Interviewer: The target is a helix-turn-helix conjugative transposon-like domain-containing protein from Bacilli.

Target sequence: MKKTKRYIPSIPVETIKAASSGDSIAMTIVLSKYQNYISRVAMKSVYEEEKGMVMYMDEYMRRQLETKLIEKILEFDTTR

Starting binder sequence: SEEAKEFLRRAEAIKEVFKEVIEKLEPKILEEAAELGGEAGEEKIRLDVGNLEELLAGLEEEVAEWRRRAAQ

Modelled complex:
Amino acid sequence: MKKTKRYIPSIPVETIKAASSGDSIAMTIVLSKYQNYISRVAMKSVYEEEKGMVMYMDEYMRRQLETKLIEKILEFDTTR
Amino acid sequence: SEEAKEFLRRAEAIKEVFKEVIEKLEPKILEEAAELGGEAGEEKIRLDVGNLEELLAGLEEEVAEWRRRAAQ
């Protein structure tokens, strides 16, 4: 099976509105569209003497980024 | 269409969140790479900065696509 995608995330307006109003299930759906980006920003390489470069997930950075995104999404309803 | 304009605005806002975080990360990556030094430091820059720049390029392309749709 061959799959060439031009992927443009499309989230229904009603789901975004629910997330902006604080619906936690809707917020999870919206955040799920960005999980790949969140994970990639939070990944860092660390050099380990016997192993070489090893990928490490910075959980603090992941949480900070998720919080920033949640705050931004909550602003969608209140900013125009 | 109005729907496309809404998606453009949202895509731009999300890109700005990632961009702000990435701009804070890049100086830290450079500092950590300098502490490693040598080829290990150079490899860390290539891996970590390259990953972040690729992410930004992807986000920019998503915004560009919504911009094209909003113009129709």

Designer: Every structure, gain, loss and unchanged result here is a computed estimate, not a measurement.

Interviewer: With the starting binder as the baseline, what does R68P do?

Designer: It is predicted to weaken binding greatly, so it is dropped. Neither residue makes a steady target contact from this spot in the binder's second helix, yet contacts shift along its first helix. Proline lacks the backbone hydrogen that a helix uses for bonding, so it may disturb the binder's shape.

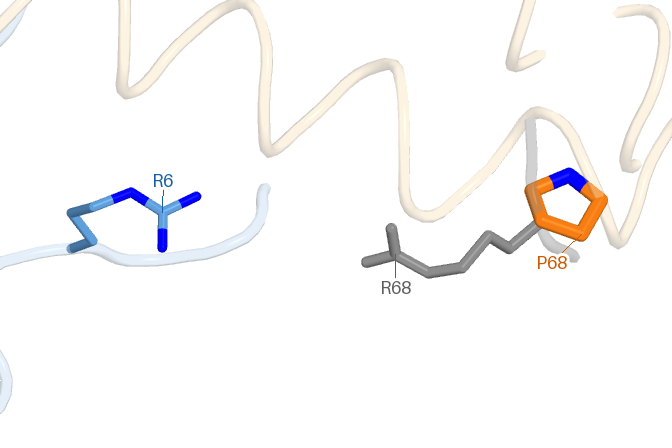
R68P near target R6, with the old side chain in gray, the new in orange and the target in blue. These views use one predicted model apiece and draw its polar contacts as dashes; the text counts only contacts that most of the models share.

Interviewer: What about E6V, in the first helix?

Designer: Predicted binding hardly changes, and the baseline stays. The glutamate only grazes target V13, and valine finds no lasting partner.

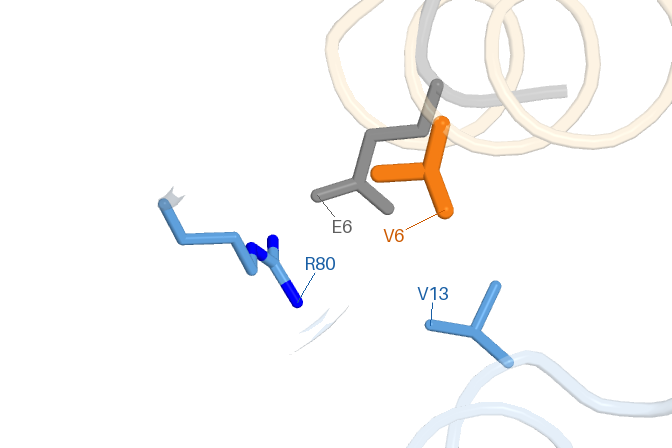
E6V with target V13 and R80.

Interviewer: And R10F, a turn further along?

Designer: This substitution is predicted to strengthen binding and enters the baseline. Arginine rests against target I16 and F76. Phenylalanine keeps those contacts and also reaches target V30, Y34 and I73. This largely hydrophobic pocket probably suits an aromatic ring better than a charged side chain.

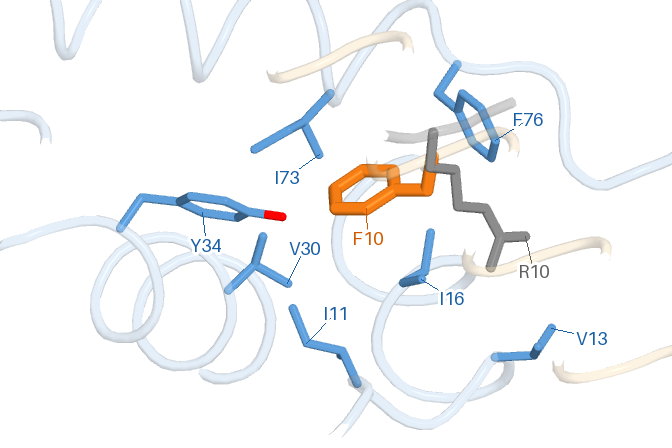
R10F among target I16, V30, Y34, I73 and F76.

Interviewer: How does L55V fare in the second helix?

Designer: Stronger binding is predicted, so it is carried forward with R10F. Valine touches the same target residues as leucine: Y37, R40 and V41. Nearby, binder N51 now meets target R40, and binder L59 meets target Y34. The shorter side chain may let the helix settle closer.

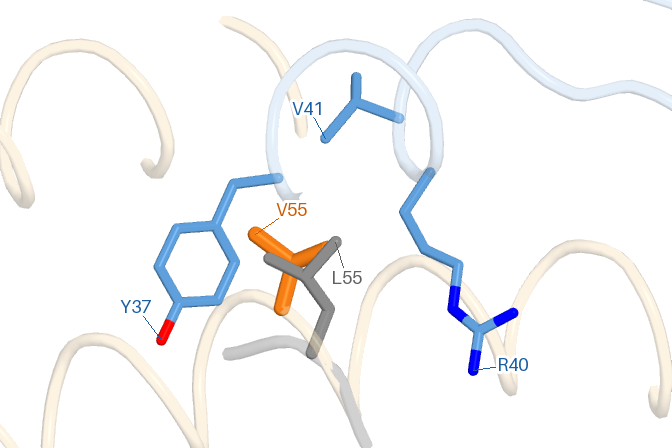
L55V beside target Y37, R40 and V41.

Interviewer: What happens with the charge reversal E26K?

Designer: The prediction is about level, so the baseline holds. Neither side chain engages the target steadily from this first-helix position. Binder L59 loses its contact with target Y34 at no evident cost.

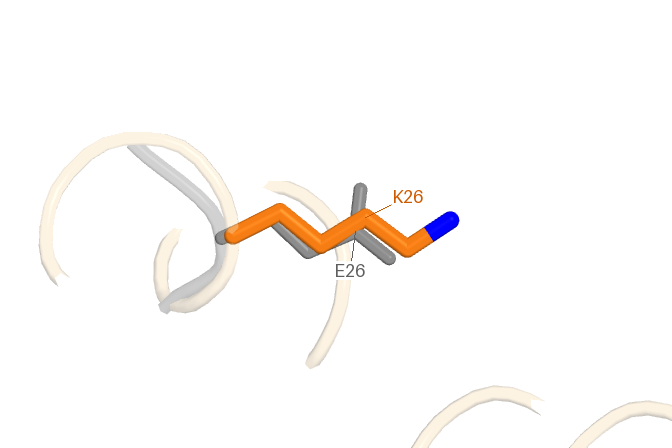
E26K, with no target residue close enough to draw.

Interviewer: What does F10I do?

Designer: It is predicted to weaken binding, and phenylalanine stays. Isoleucine retains target F76 but loses I16, V30, Y34 and I73. Hydrophobic character alone seems insufficient here without the ring's reach and shape.

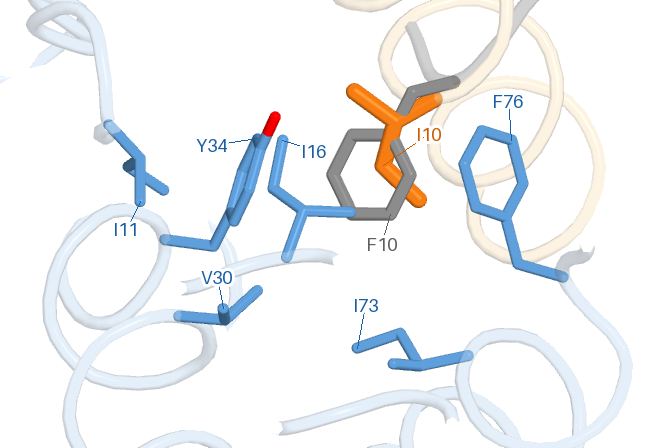
F10I among target I16, V30, Y34, I73 and F76.

Interviewer: And N51W, in the second helix?

Designer: This variant is expected to bind more weakly and is set aside. Asparagine touches target R40, while tryptophan extends to target M43 and M55 as well. However, binder A40, E43 and L47 lose their respective contacts with target Y47, M53 and S45. The bulky ring may lever the start of this helix away from the target's strands.

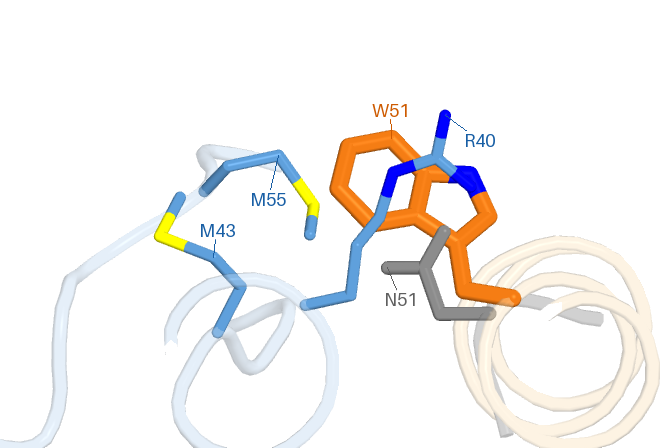
N51W with target R40, M43 and M55.

Interviewer: What about L47V, a turn earlier?

Designer: Modelled binding is much the same, so leucine remains. Leucine lies against S45 and M55 in the target's strands, and valine keeps only M55. Elsewhere, binder R9 gains a hydrogen bond to the backbone of target D77, though whether that compensates is unclear.

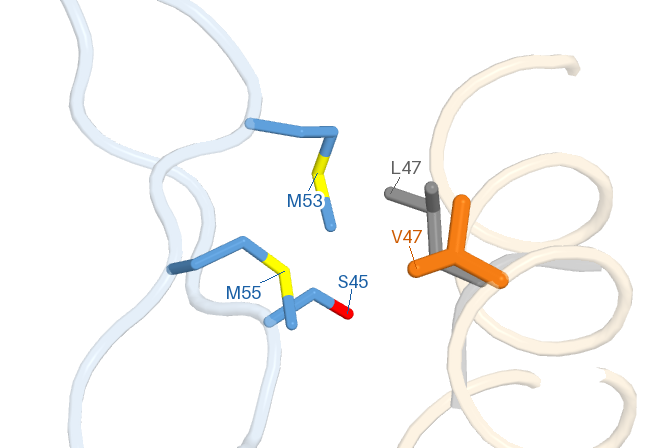
L47V near target S45, M53 and M55.

Interviewer: How does G58P compare?

Designer: It is predicted to leave binding essentially unchanged and is not kept. Glycine just brushes target Y37, whereas proline sits against it, and binder E62 loses its hydrogen bond to that tyrosine. The added packing might offset the usual cost of a proline within a helix.

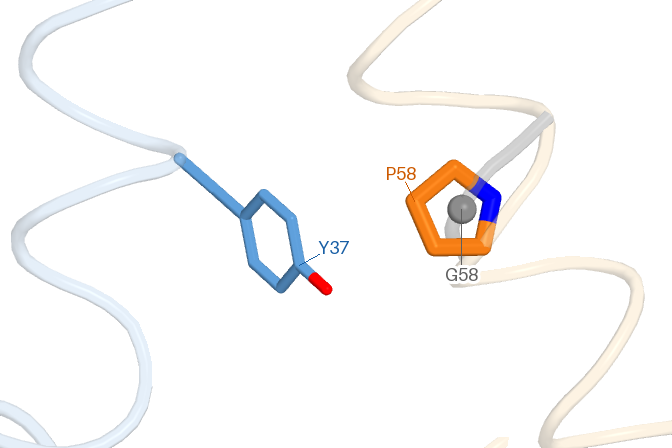
G58P beside target Y37.

Interviewer: What does E3L do at the start of the first helix?

Designer: No real change in binding is predicted, and glutamate stays. Both side chains contact target V13, so the more hydrophobic leucine brings no new partner.

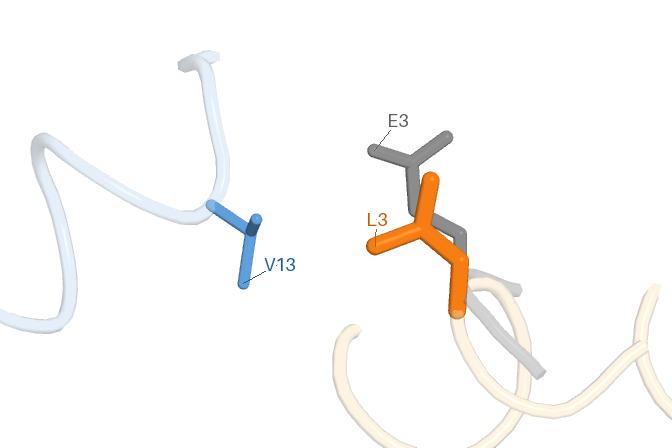
E3L beside target V13.

Interviewer: And F7Y, in the same helix?

Designer: It comes out neutral for predicted binding, so the baseline stands. Phenylalanine lies against target I11, V13 and I16. Tyrosine still packs against V13 and I16 and forms hydrogen bonds to the target backbone at I11 and V13. Those bonds may only repay the cost of taking its hydroxyl out of water.

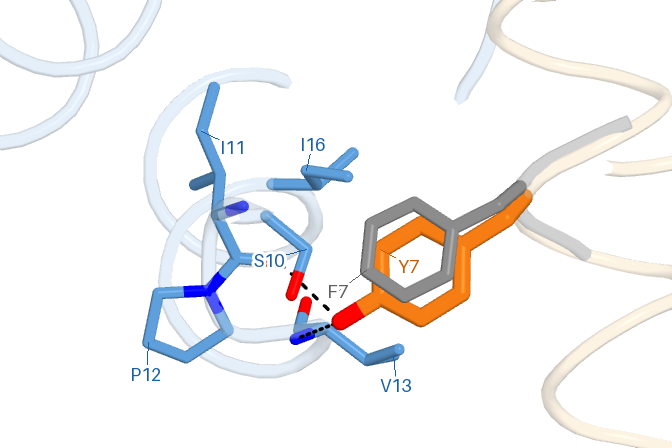
F7Y with target S10, I11, P12, V13 and I16.

Interviewer: What happens with F10V?

Designer: Weaker binding is predicted, so the variant is dropped. Valine touches target I16 and F76 but misses V30, Y34 and I73, probably leaving the pocket underfilled, as with isoleucine. Both variants also lose the bond from binder E62 to target Y37, but so do the neutral G58P and F7Y, which makes the missing ring the likelier cause.

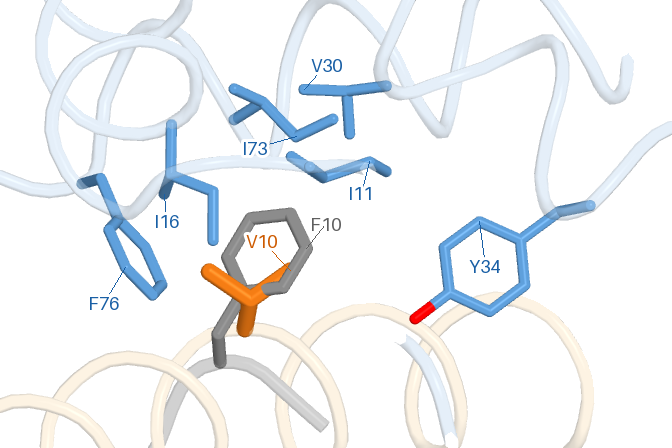
F10V among target I16, V30, Y34, I73 and F76.

Interviewer: How about E35K, late in the first helix?

Designer: Computed binding stays about where it is, and so does the baseline. Neither residue has a stable target contact, which may be why the sign of the charge matters little.

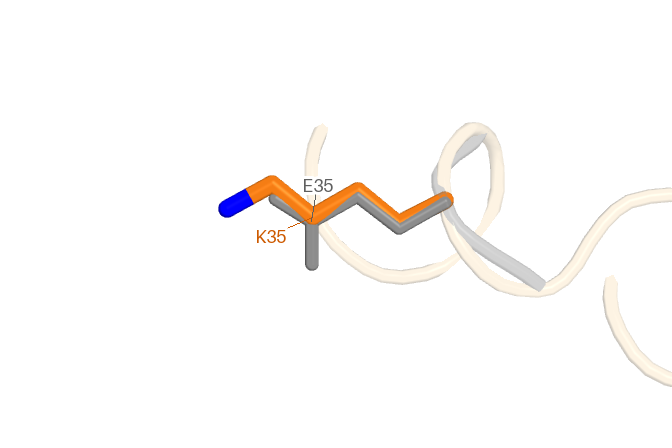
E35K, with no target residue near enough to show.

Interviewer: What does E6F do?

Designer: It is predicted to strengthen binding and joins the baseline. Glutamate only skims target V13 and F76, while phenylalanine nestles against them and against target I16 and T78. Binder R9 also gains contact with target R80 and hydrogen bonds to the backbone of target D77 and R80. Since valine makes no difference here on the starting baseline, reaching this mostly nonpolar patch probably takes a large side chain.

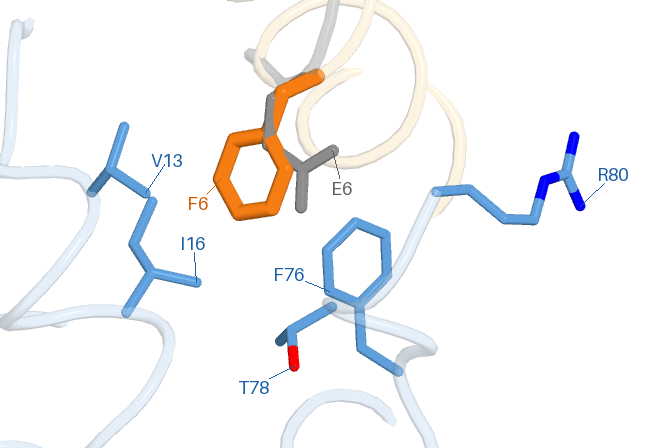
E6F with target V13, I16, F76, T78 and R80.

Interviewer: And E54D, in the second helix?

Designer: Predicted binding is comparable, so glutamate is retained. Aspartate preserves the salt bridge to target R40 and also rests against that arginine, so the shorter acid appears adequate.

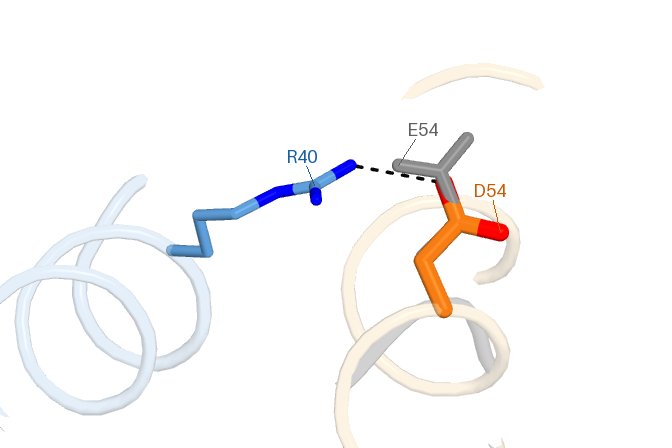
E54D beside target R40.

Interviewer: What about E54Q?

Designer: It is predicted neither to strengthen nor to weaken binding appreciably, and is not adopted. Glutamine replaces the salt bridge to target R40 with a hydrogen bond, suggesting that the negative charge is dispensable.

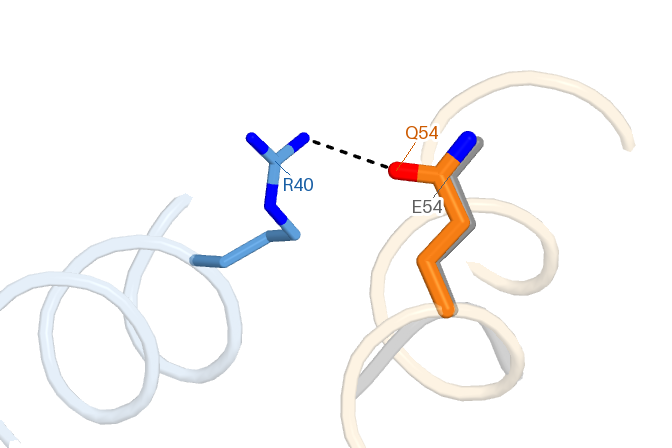
E54Q beside target R40.

Interviewer: Which variant is best overall?

Designer: E6F/R10F/L55V, which is predicted to bind far more strongly than the start.

Its sequence is: SEEAKFFLRFAEAIKEVFKEVIEKLEPKILEEAAELGGEAGEEKIRLDVGNLEEVLAGLEEEVAEWRRRAAQ

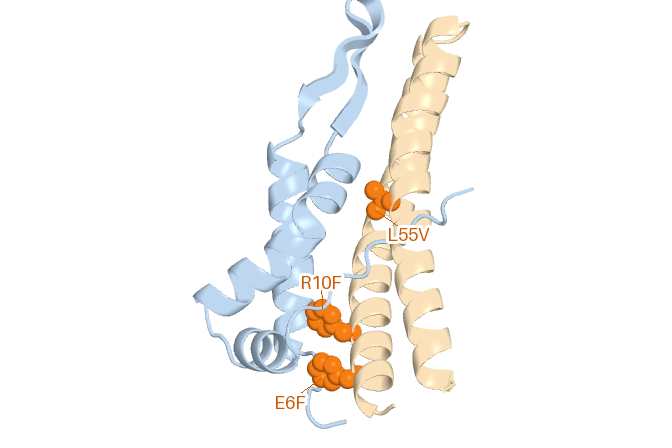
The whole E6F/R10F/L55V complex, with the target in pale blue, the binder in pale orange and the substituted side chains as orange spheres.

Interviewer: So what does this target want from a binder?

Designer: The predictions favor phenylalanine at binder positions 6 and 10, covering the hydrophobic surface around target I16 and F76, with position 10 reaching on to target V30, Y34 and I73. At position 55 they favor compact valine over leucine against target Y37, R40 and V41.

The modelled interface also rests on binder I14, V17 and F18, which meet target L69 and its neighbors, and on binder K44 and D48, which form hydrogen bonds to the target strand at S45. No variant tests those positions. Binder positions 3, 7, 26, 35, 47, 54 and 58 tolerate the substitutions tried, without benefit.

The predictions argue against smaller branched side chains at 10, tryptophan at 51 and proline at 68. They favor added bulk where it fills a hydrophobic patch while leaving the rest of the interface seated.